The starting design is an antibody Fv modelled against the proteic killer suppression protein from Fibrobacter. Every statement about binding here rests on computed structures and outcomes, not on experiments.

Target sequence: MHILFEDKKLKKCATDKTYALKTLGQRRAQRYVDRLAQISDAANFESLRGLPGHYHDLVGNRAGQWACDLDQPYRLIFKSTNEGPIAQIVWANERIAKMLEIVDYHG

Starting design: VH: EVQLVQSGAEVKKPGSSVKVSCKASGYISSKSAVSWVRQAPGQGLEWMGEILAGFGETYYAQKFQGRVTITADESTSTAYMELSSLRSEDTAVYYCARSRSSVGYIEYWGQGTLVTVSS VL: NFMLTQPHSVSESPGKTVTISCTRSSGSFLRFNAQWYQQRPGSAPTTVIYRGSNRASGVPDRFSGSIDSSSNSASLTISGLKTEDEADYYCQSKDFLPPEWVFGGGTKLTVL

Predicted complex (target, then binder):
Amino acid sequence: MHILFEDKKLKKCATDKTYALKTLGQRRAQRYVDRLAQISDAANFESLRGLPGHYHDLVGNRAGQWACDLDQPYRLIFKSTNEGPIAQIVWANERIAKMLEIVDYHG
Amino acid sequence: EVQLVQSGAEVKKPGSSVKVSCKASGYISSKSAVSWVRQAPGQGLEWMGEILAGFGETYYAQKFQGRVTITADESTSTAYMELSSLRSEDTAVYYCARSRSSVGYIEYWGQGTLVTVSS
Amino acid sequence: NFMLTQPHSVSESPGKTVTISCTRSSGSFLRFNAQWYQQRPGSAPTTVIYRGSNRASGVPDRFSGSIDSSSNSASLTISGLKTEDEADYYCQSKDFLPPEWVFGGGTKLTVL
Repeated sequence: MHILFEDKKLKKCATDKTYALKTLGQRRAQRYVDRLAQISDAANFESLRGLPGHYHDLVGNRAGQWACDLDQPYRLIFKSTNEGPIAQIVWANERIAKMLEIVDYHG
Repeated sequence: EVQLVQSGAEVKKPGSSVKVSCKASGYISSKSAVSWVRQAPGQGLEWMGEILAGFGETYYAQKFQGRVTITADESTSTAYMELSSLRSEDTAVYYCARSRSSVGYIEYWGQGTLVTVSS
Repeated sequence: NFMLTQPHSVSESPGKTVTISCTRSSGSFLRFNAQWYQQRPGSAPTTVIYRGSNRASGVPDRFSGSIDSSSNSASLTISGLKTEDEADYYCQSKDFLPPEWVFGGGTKLTVL
């Protein structure tokens, strides 16, 4: 899949090793790169569910977004570029991932 | 049937710029990436960069950062690669390459554009 | 940054099997995967294998790709060699710090 970035800092963490290590630390930077490689290689969103990293779609106020694990307790939040109704999204047809944020998640 | 048609061969002086075009005929997703790859005479393939058409997101190989600009015009299904401050080492065949869809693998390669840099 | 190392040349007789290797210097091929391209003299490259083992459309099933995680290498295997398979073959992989594609140096396949 192609990868887009909502946030310039997220893009810089993917493109500048020194910045990524300073901003995220070694473990989180390595996990972030590993997740970007997985997402880049995946054919579509549905195929992510079979990969290591606990890939899943979110519910509630984050419905339509997806998460995967970084280093504990951090998660990478991303979405597709489909702006249509969430209930009509077929995840096997979603092929562009936009990185939204890294969150400290306790749930 | 999809074909990538590139602009014709060019002869350039050192220090000048070149802009190579790549037009898709047939159906291609406006969300597909366009990559640019060059090959110096007798040498291997070298990636220069890509653009995610429709989004304007660009990535450049470190070697060409600051000298290469990749753009796309979605209304004409045409991508462009501009290389500035040309030197004799930039003499190469320049290829565009893209997939039919927004993801997957490179399915189509352009015919190549020879750029010769000579004094 | 990483390198992809291929043999400079390989040769084999028609009807036989050849394997072209590609070793990645850092970062796992399992994470970043491998693509293979064929280039006949005077022609543009064409895609043969993508994402390690998938054949591109129109590529004969005698072409196959694999990844060996223990040696961090990708392989292109061509069985039932034909004289038309004589070409240069390039492996390619990706990186994300910074994002870029890297090609191997290429392998000239001769079919004798």

Numbering runs sequentially along each chain. Binder residues are marked VH or VL, and all others belong to the target.

VH lies against the target's strands, with VH Leu52 and VH Phe55 covering a patch around His2, Leu4 and Ile96, and VH Glu57 pairing with Lys11. VL faces the helices: VL Phe96 rests on Leu36, Ala37 and Ser40, VL Arg31 forms a salt bridge with Asp34, and VL Asn33 hydrogen-bonds to Asp41. Each candidate is compared with the parent sequence, meaning the best design so far.

Q: Is VL Arg51Asn a neutral mutation as far as predicted binding goes?

A: No, it is predicted to be detrimental. The arginine lies against Asp41, and the candidate has no reliable pose. A shorter, uncharged side chain may suit this acidic spot less well. The parent sequence stays.

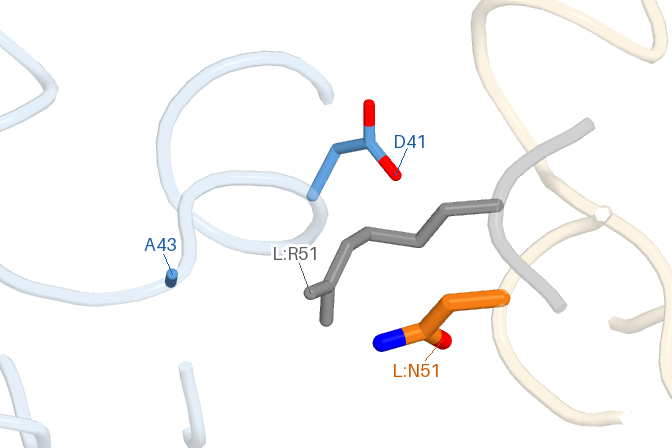
VL Arg51Asn is shown with target Asp41 and Ala43, with the old side chain gray, the new one orange and target residues blue. The close-ups each come from a single predicted structure, whose polar contacts are dashed; the text counts only contacts that most of the models share.

Q: After VH Glu57Ile, is the binder expected to attach better than before?

A: No, it is expected to attach less well, so the mutation is dropped. The glutamate touches Leu4 and forms a salt bridge with Lys11. Isoleucine cannot pair with that charge, a plausible cause, though its own placement is uncertain.

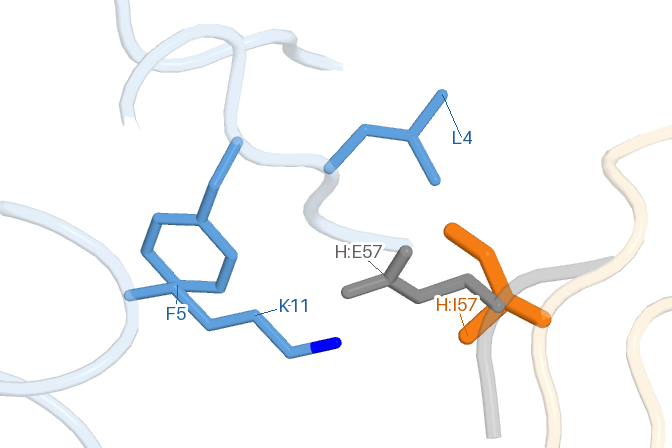
VH Glu57Ile is shown with target Leu4, Phe5 and Lys11.

Q: Should VH Ser99Asp be avoided?

A: No, it boosts predicted binding and enters the parent sequence. The serine in CDR-H3 makes no lasting contact, whereas aspartate hydrogen-bonds to His2. Its carboxylate probably offers the histidine ring a partner with more reach.

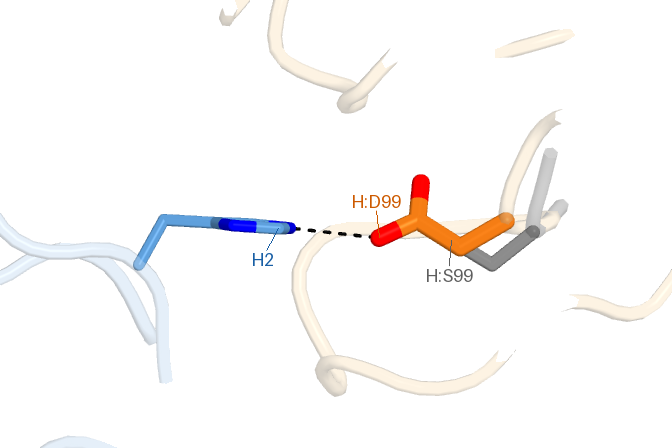
VH Ser99Asp is shown with target His2.

Q: Would a candidate with VH Ser102Leu and VL Pro98Ala be expected to bind less well than the parent sequence?

A: Yes, much weaker binding is predicted, and neither mutation is kept. The serine sits against Ile96 and the proline against Thr15, but the candidate cannot be placed with confidence. Crowding in CDR-H3 or a looser CDR-L3 could be responsible.

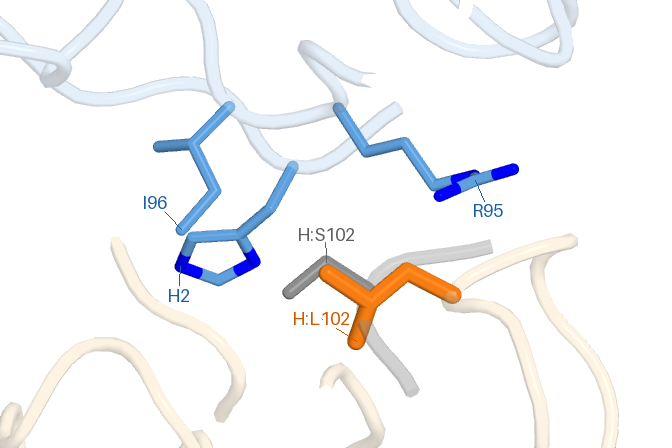
VH Ser102Leu is shown with target His2, Arg95 and Ile96.

Q: Does VL Phe32Gly strengthen or weaken the modelled complex?

A: It weakens the modelled complex, so the parent sequence stands. The ring that covered Ala37 gives way to a backbone hydrogen bond with Asp41. VL Arg51 gains contact with Ala43, but hydrogen bonds from VL Asn33 to Asp41 and VH Thr58 to Lys11 disappear, and VH Tyr59 leaves Thr15. These scattered changes suggest a shift across the interface.

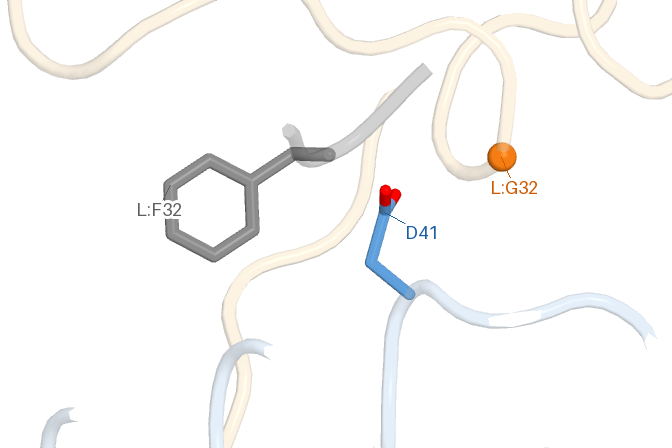
VL Phe32Gly is shown with target Asp41, with the old binder laid onto the new pose.

Q: Is VL Phe32Gly together with VL Leu97Trp neutral for predicted binding?

A: No, the pair is predicted to be beneficial, and both carry forward. Leucine touched Ala14, Lys17 and Val33. Tryptophan spreads over Lys17, Ala20, Ala29, Gln30 and Val33 and hydrogen-bonds to the Cys13 backbone. The glycine makes no stable contact, and VL Arg31 loses Asp34. Since glycine alone was unfavorable, the gain points to tryptophan, whose broad ring and NH donor seem to suit this helical surface.

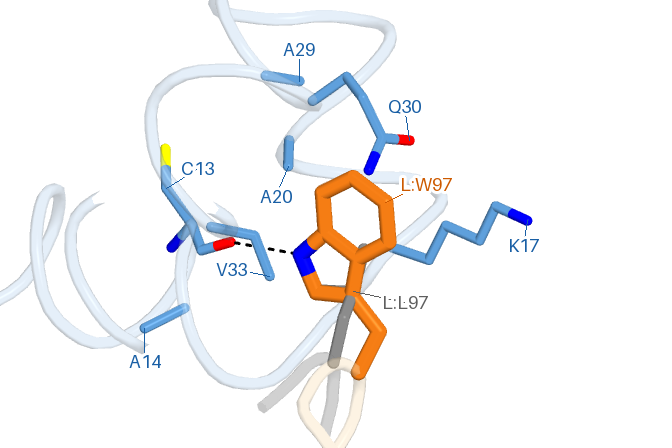
VL Leu97Trp is shown with target Cys13, Ala14, Lys17, Ala20, Ala29, Gln30 and Val33.

Q: After VL Asn33Arg, is the binder expected to attach better?

A: Yes, it is expected to attach better, and the mutation is kept. In the parent sequence, asparagine simply rests against Asp41. Arginine adds a hydrogen bond through its own backbone, another to the Asp41 backbone, and a salt bridge, while VL Arg31 pairs with Asp34 again. The benefit may come from how the loop settles rather than from charge.

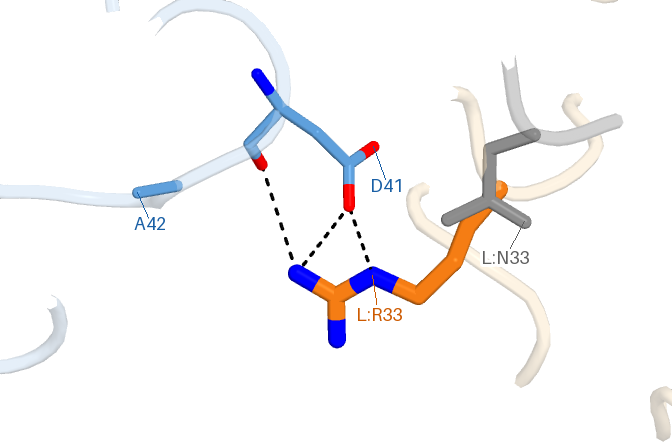
VL Asn33Arg is shown with target Asp41 and Ala42.

Q: Should VL Arg31Tyr combined with VL Trp97Asp be avoided?

A: Yes, predicted binding drops sharply. The binder adopts a different pose. Tyrosine trades the Asp34 salt bridge for contacts around Ala14, Val33 and Ser40, while aspartate leaves the tryptophan's helical patch for Leu4, Phe5 and Lys11. Either loss could drive the move, and both mutations are discarded.

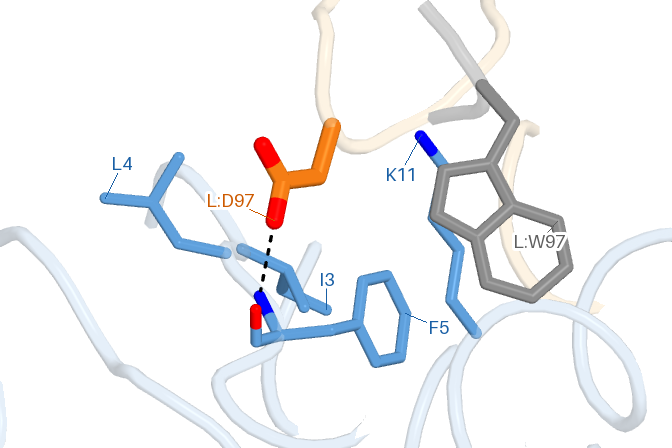
VL Trp97Asp is shown with target Ile3, Leu4, Phe5 and Lys11, with the old binder laid onto the new pose.

Q: Would the VL Pro98Leu candidate be expected to bind less well than the parent sequence?

A: Yes, far weaker binding is expected, so proline stays. It only grazes Thr15, and leucine only grazes Ala14 and Thr15. Yet VH Leu52 loses its packing with Ile96, VH Glu57 with Lys11, and VL Phe96 with Leu36. Proline probably holds CDR-L3 in a shape that seats the whole binder.

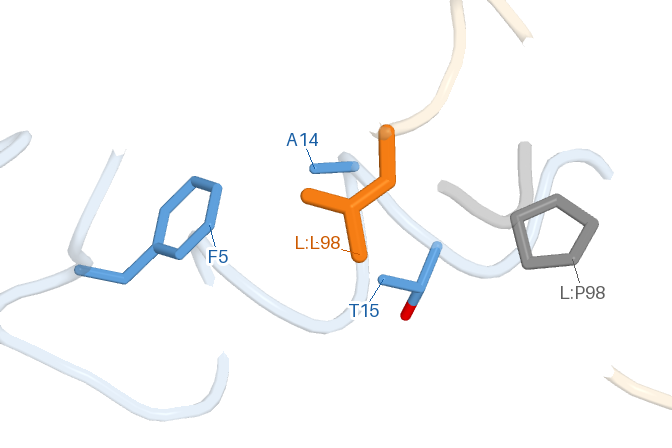
VL Pro98Leu is shown with target Phe5, Ala14 and Thr15, with the old binder laid onto the new pose.

Q: Does VH Leu52Gln strengthen or weaken the modelled complex?

A: It greatly weakens the modelled complex and is set aside. Glutamine keeps the leucine's contacts with His2 and Leu4 but misses Ile96. A polar amide is likely a poor match for this largely hydrophobic strand surface.

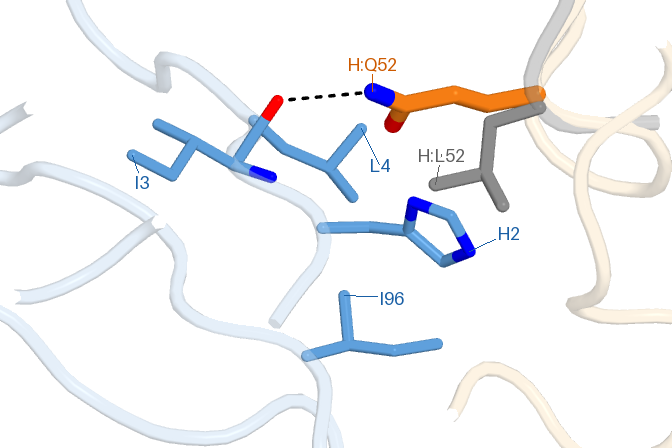
VH Leu52Gln is shown with target His2, Ile3, Leu4 and Ile96.

Q: Is VH Glu57Ala with VL Arg31Pro neutral for predicted binding?

A: No, the pair is predicted to be highly detrimental, and neither is kept. The salt bridges to Lys11 and Asp34 vanish. Alanine just brushes Leu4, proline has no steady partner, and neighboring contacts with Phe5, Lys11 and Asp41 are lost. This candidate alone cannot divide the blame.

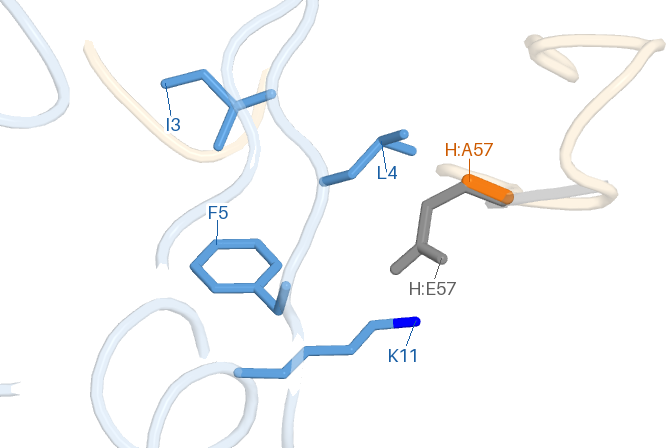
VH Glu57Ala is shown with target Ile3, Leu4, Phe5 and Lys11.

Q: After VH Val103Asn, is the binder expected to attach better?

A: No, it is expected to attach about as before, and valine stays. Both side chains merely skim Arg95, which may be why polarity matters little here.

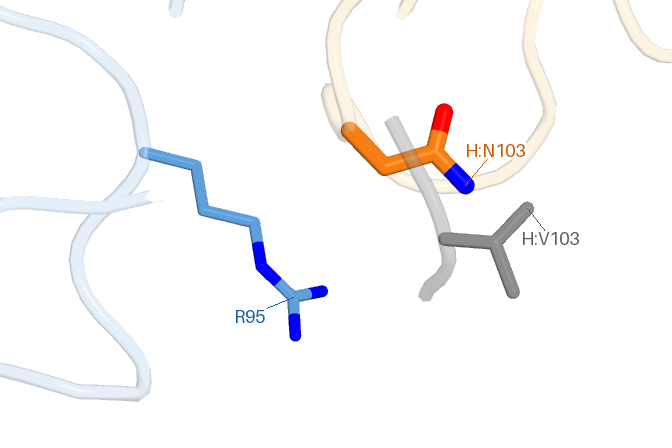
VH Val103Asn is shown with target Arg95, with the old binder laid onto the new pose.

Q: Should VL Arg33Leu be avoided?

A: Not necessarily; it is predicted to be neutral, though the parent sequence keeps arginine. Leucine gives up the salt bridge and the bond to the Asp41 backbone, but still lies against Asp41 and bonds to it through its own backbone. VL Gly32 adds a similar bond. Packing and backbone bonding thus appear sufficient without the charge.

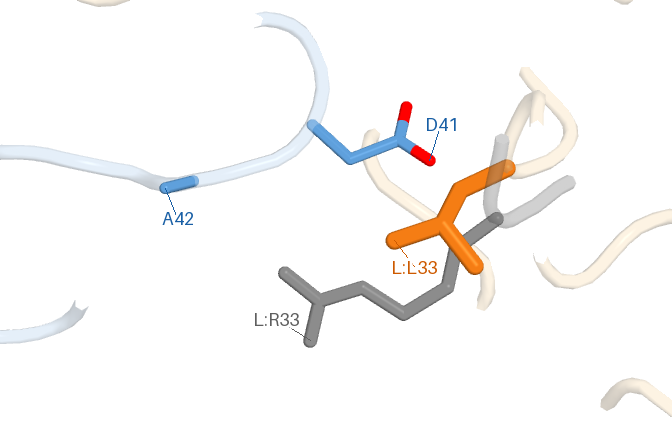
VL Arg33Leu is shown with target Asp41 and Ala42.

Q: Would a candidate with VL Arg31Pro alone be expected to bind less well than the parent sequence?

A: Yes, much weaker binding is predicted, and the mutation is rejected. Proline gives up the Asp34 salt bridge and finds no replacement. VL Arg33 loses hydrogen bonds to Asp41, and VL Trp97 loses its bond to Cys13 while picking up Thr15 and Asp16. Proline may therefore distort CDR-L1 as well as remove a charge, which could also explain its pairing with VH Glu57Ala faring so poorly.

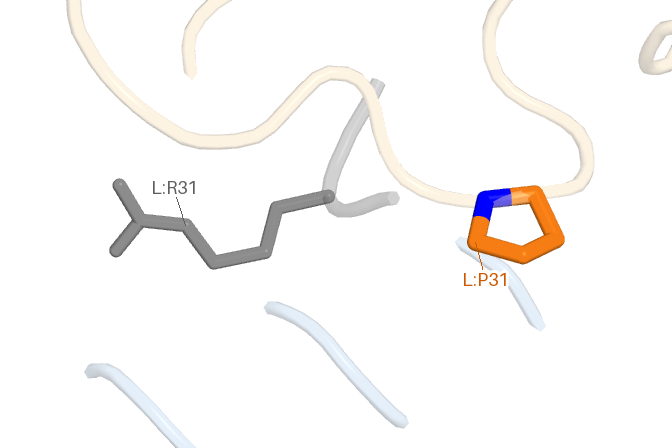
VL Arg31Pro is shown with the old binder laid onto the new pose and no target residue near enough to draw.

Q: Does VL Lys94Ser with VL Trp97Met strengthen or weaken the modelled complex?

A: The pair greatly weakens the modelled complex and is not kept. Lysine hydrogen-bonds to the side chain and backbone of Ser40, which the shorter serine does not reach. Methionine lies against Phe5, Ala14 and Thr15 instead of the tryptophan's patch, and some VH contacts with Lys11 and Ile96 go too. The effects of the two mutations cannot be separated.

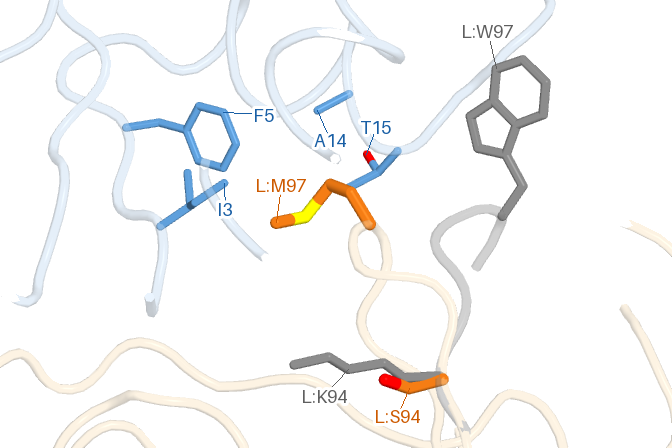
VL Trp97Met and VL Lys94Ser are shown with target Ile3, Phe5, Ala14 and Thr15, with the old binder laid onto the new pose.

The best design in the series carries VH Ser99Asp, VL Phe32Gly, VL Asn33Arg and VL Leu97Trp. It is predicted to bind far better than the start, and its interface is modelled with confidence.

Final design: VH: EVQLVQSGAEVKKPGSSVKVSCKASGYISSKSAVSWVRQAPGQGLEWMGEILAGFGETYYAQKFQGRVTITADESTSTAYMELSSLRSEDTAVYYCARDRSSVGYIEYWGQGTLVTVSS VL: NFMLTQPHSVSESPGKTVTISCTRSSGSFLRGRAQWYQQRPGSAPTTVIYRGSNRASGVPDRFSGSIDSSSNSASLTISGLKTEDEADYYCQSKDFWPPEWVFGGGTKLTVL

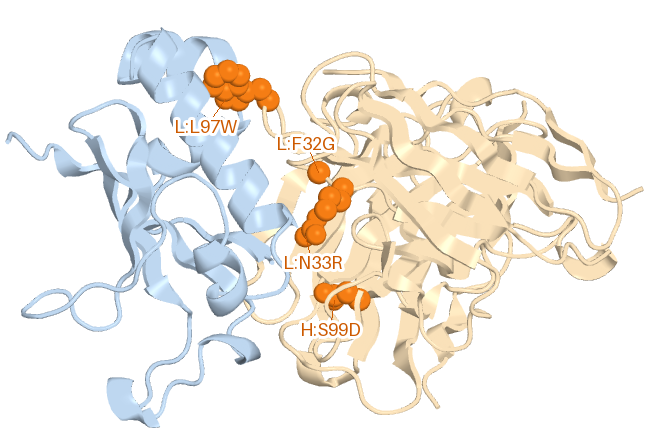
The whole final complex is shown with the target pale blue, the binder pale orange and side chains that differ from the start as orange spheres.

On the target's strand side, the predictions favor hydrophobic cover bordered by acidic groups: leucine at VH 52 over Leu4 and Ile96, glutamate at VH 57 for Lys11, and aspartate at VH 99 for His2. On the helices, they favor tryptophan at VL 97 for broad packing and a bond to Cys13, arginine at VL 31 facing Asp34, and arginine over asparagine at VL 51. Either arginine or leucine serves at VL 33, against Asp41. VL Lys94 at Ser40 and VH Ser102 at Arg95 look worth retaining, though neither is varied alone, while VH 103 accepts valine or asparagine.

The predictions argue against a polar amide at VH 52, removing the acid at VH 57, proline at VL 31, and glycine at VL 32 without the accompanying tryptophan. They also favor keeping VL Pro98, which hardly meets the target but appears to position the residues that do.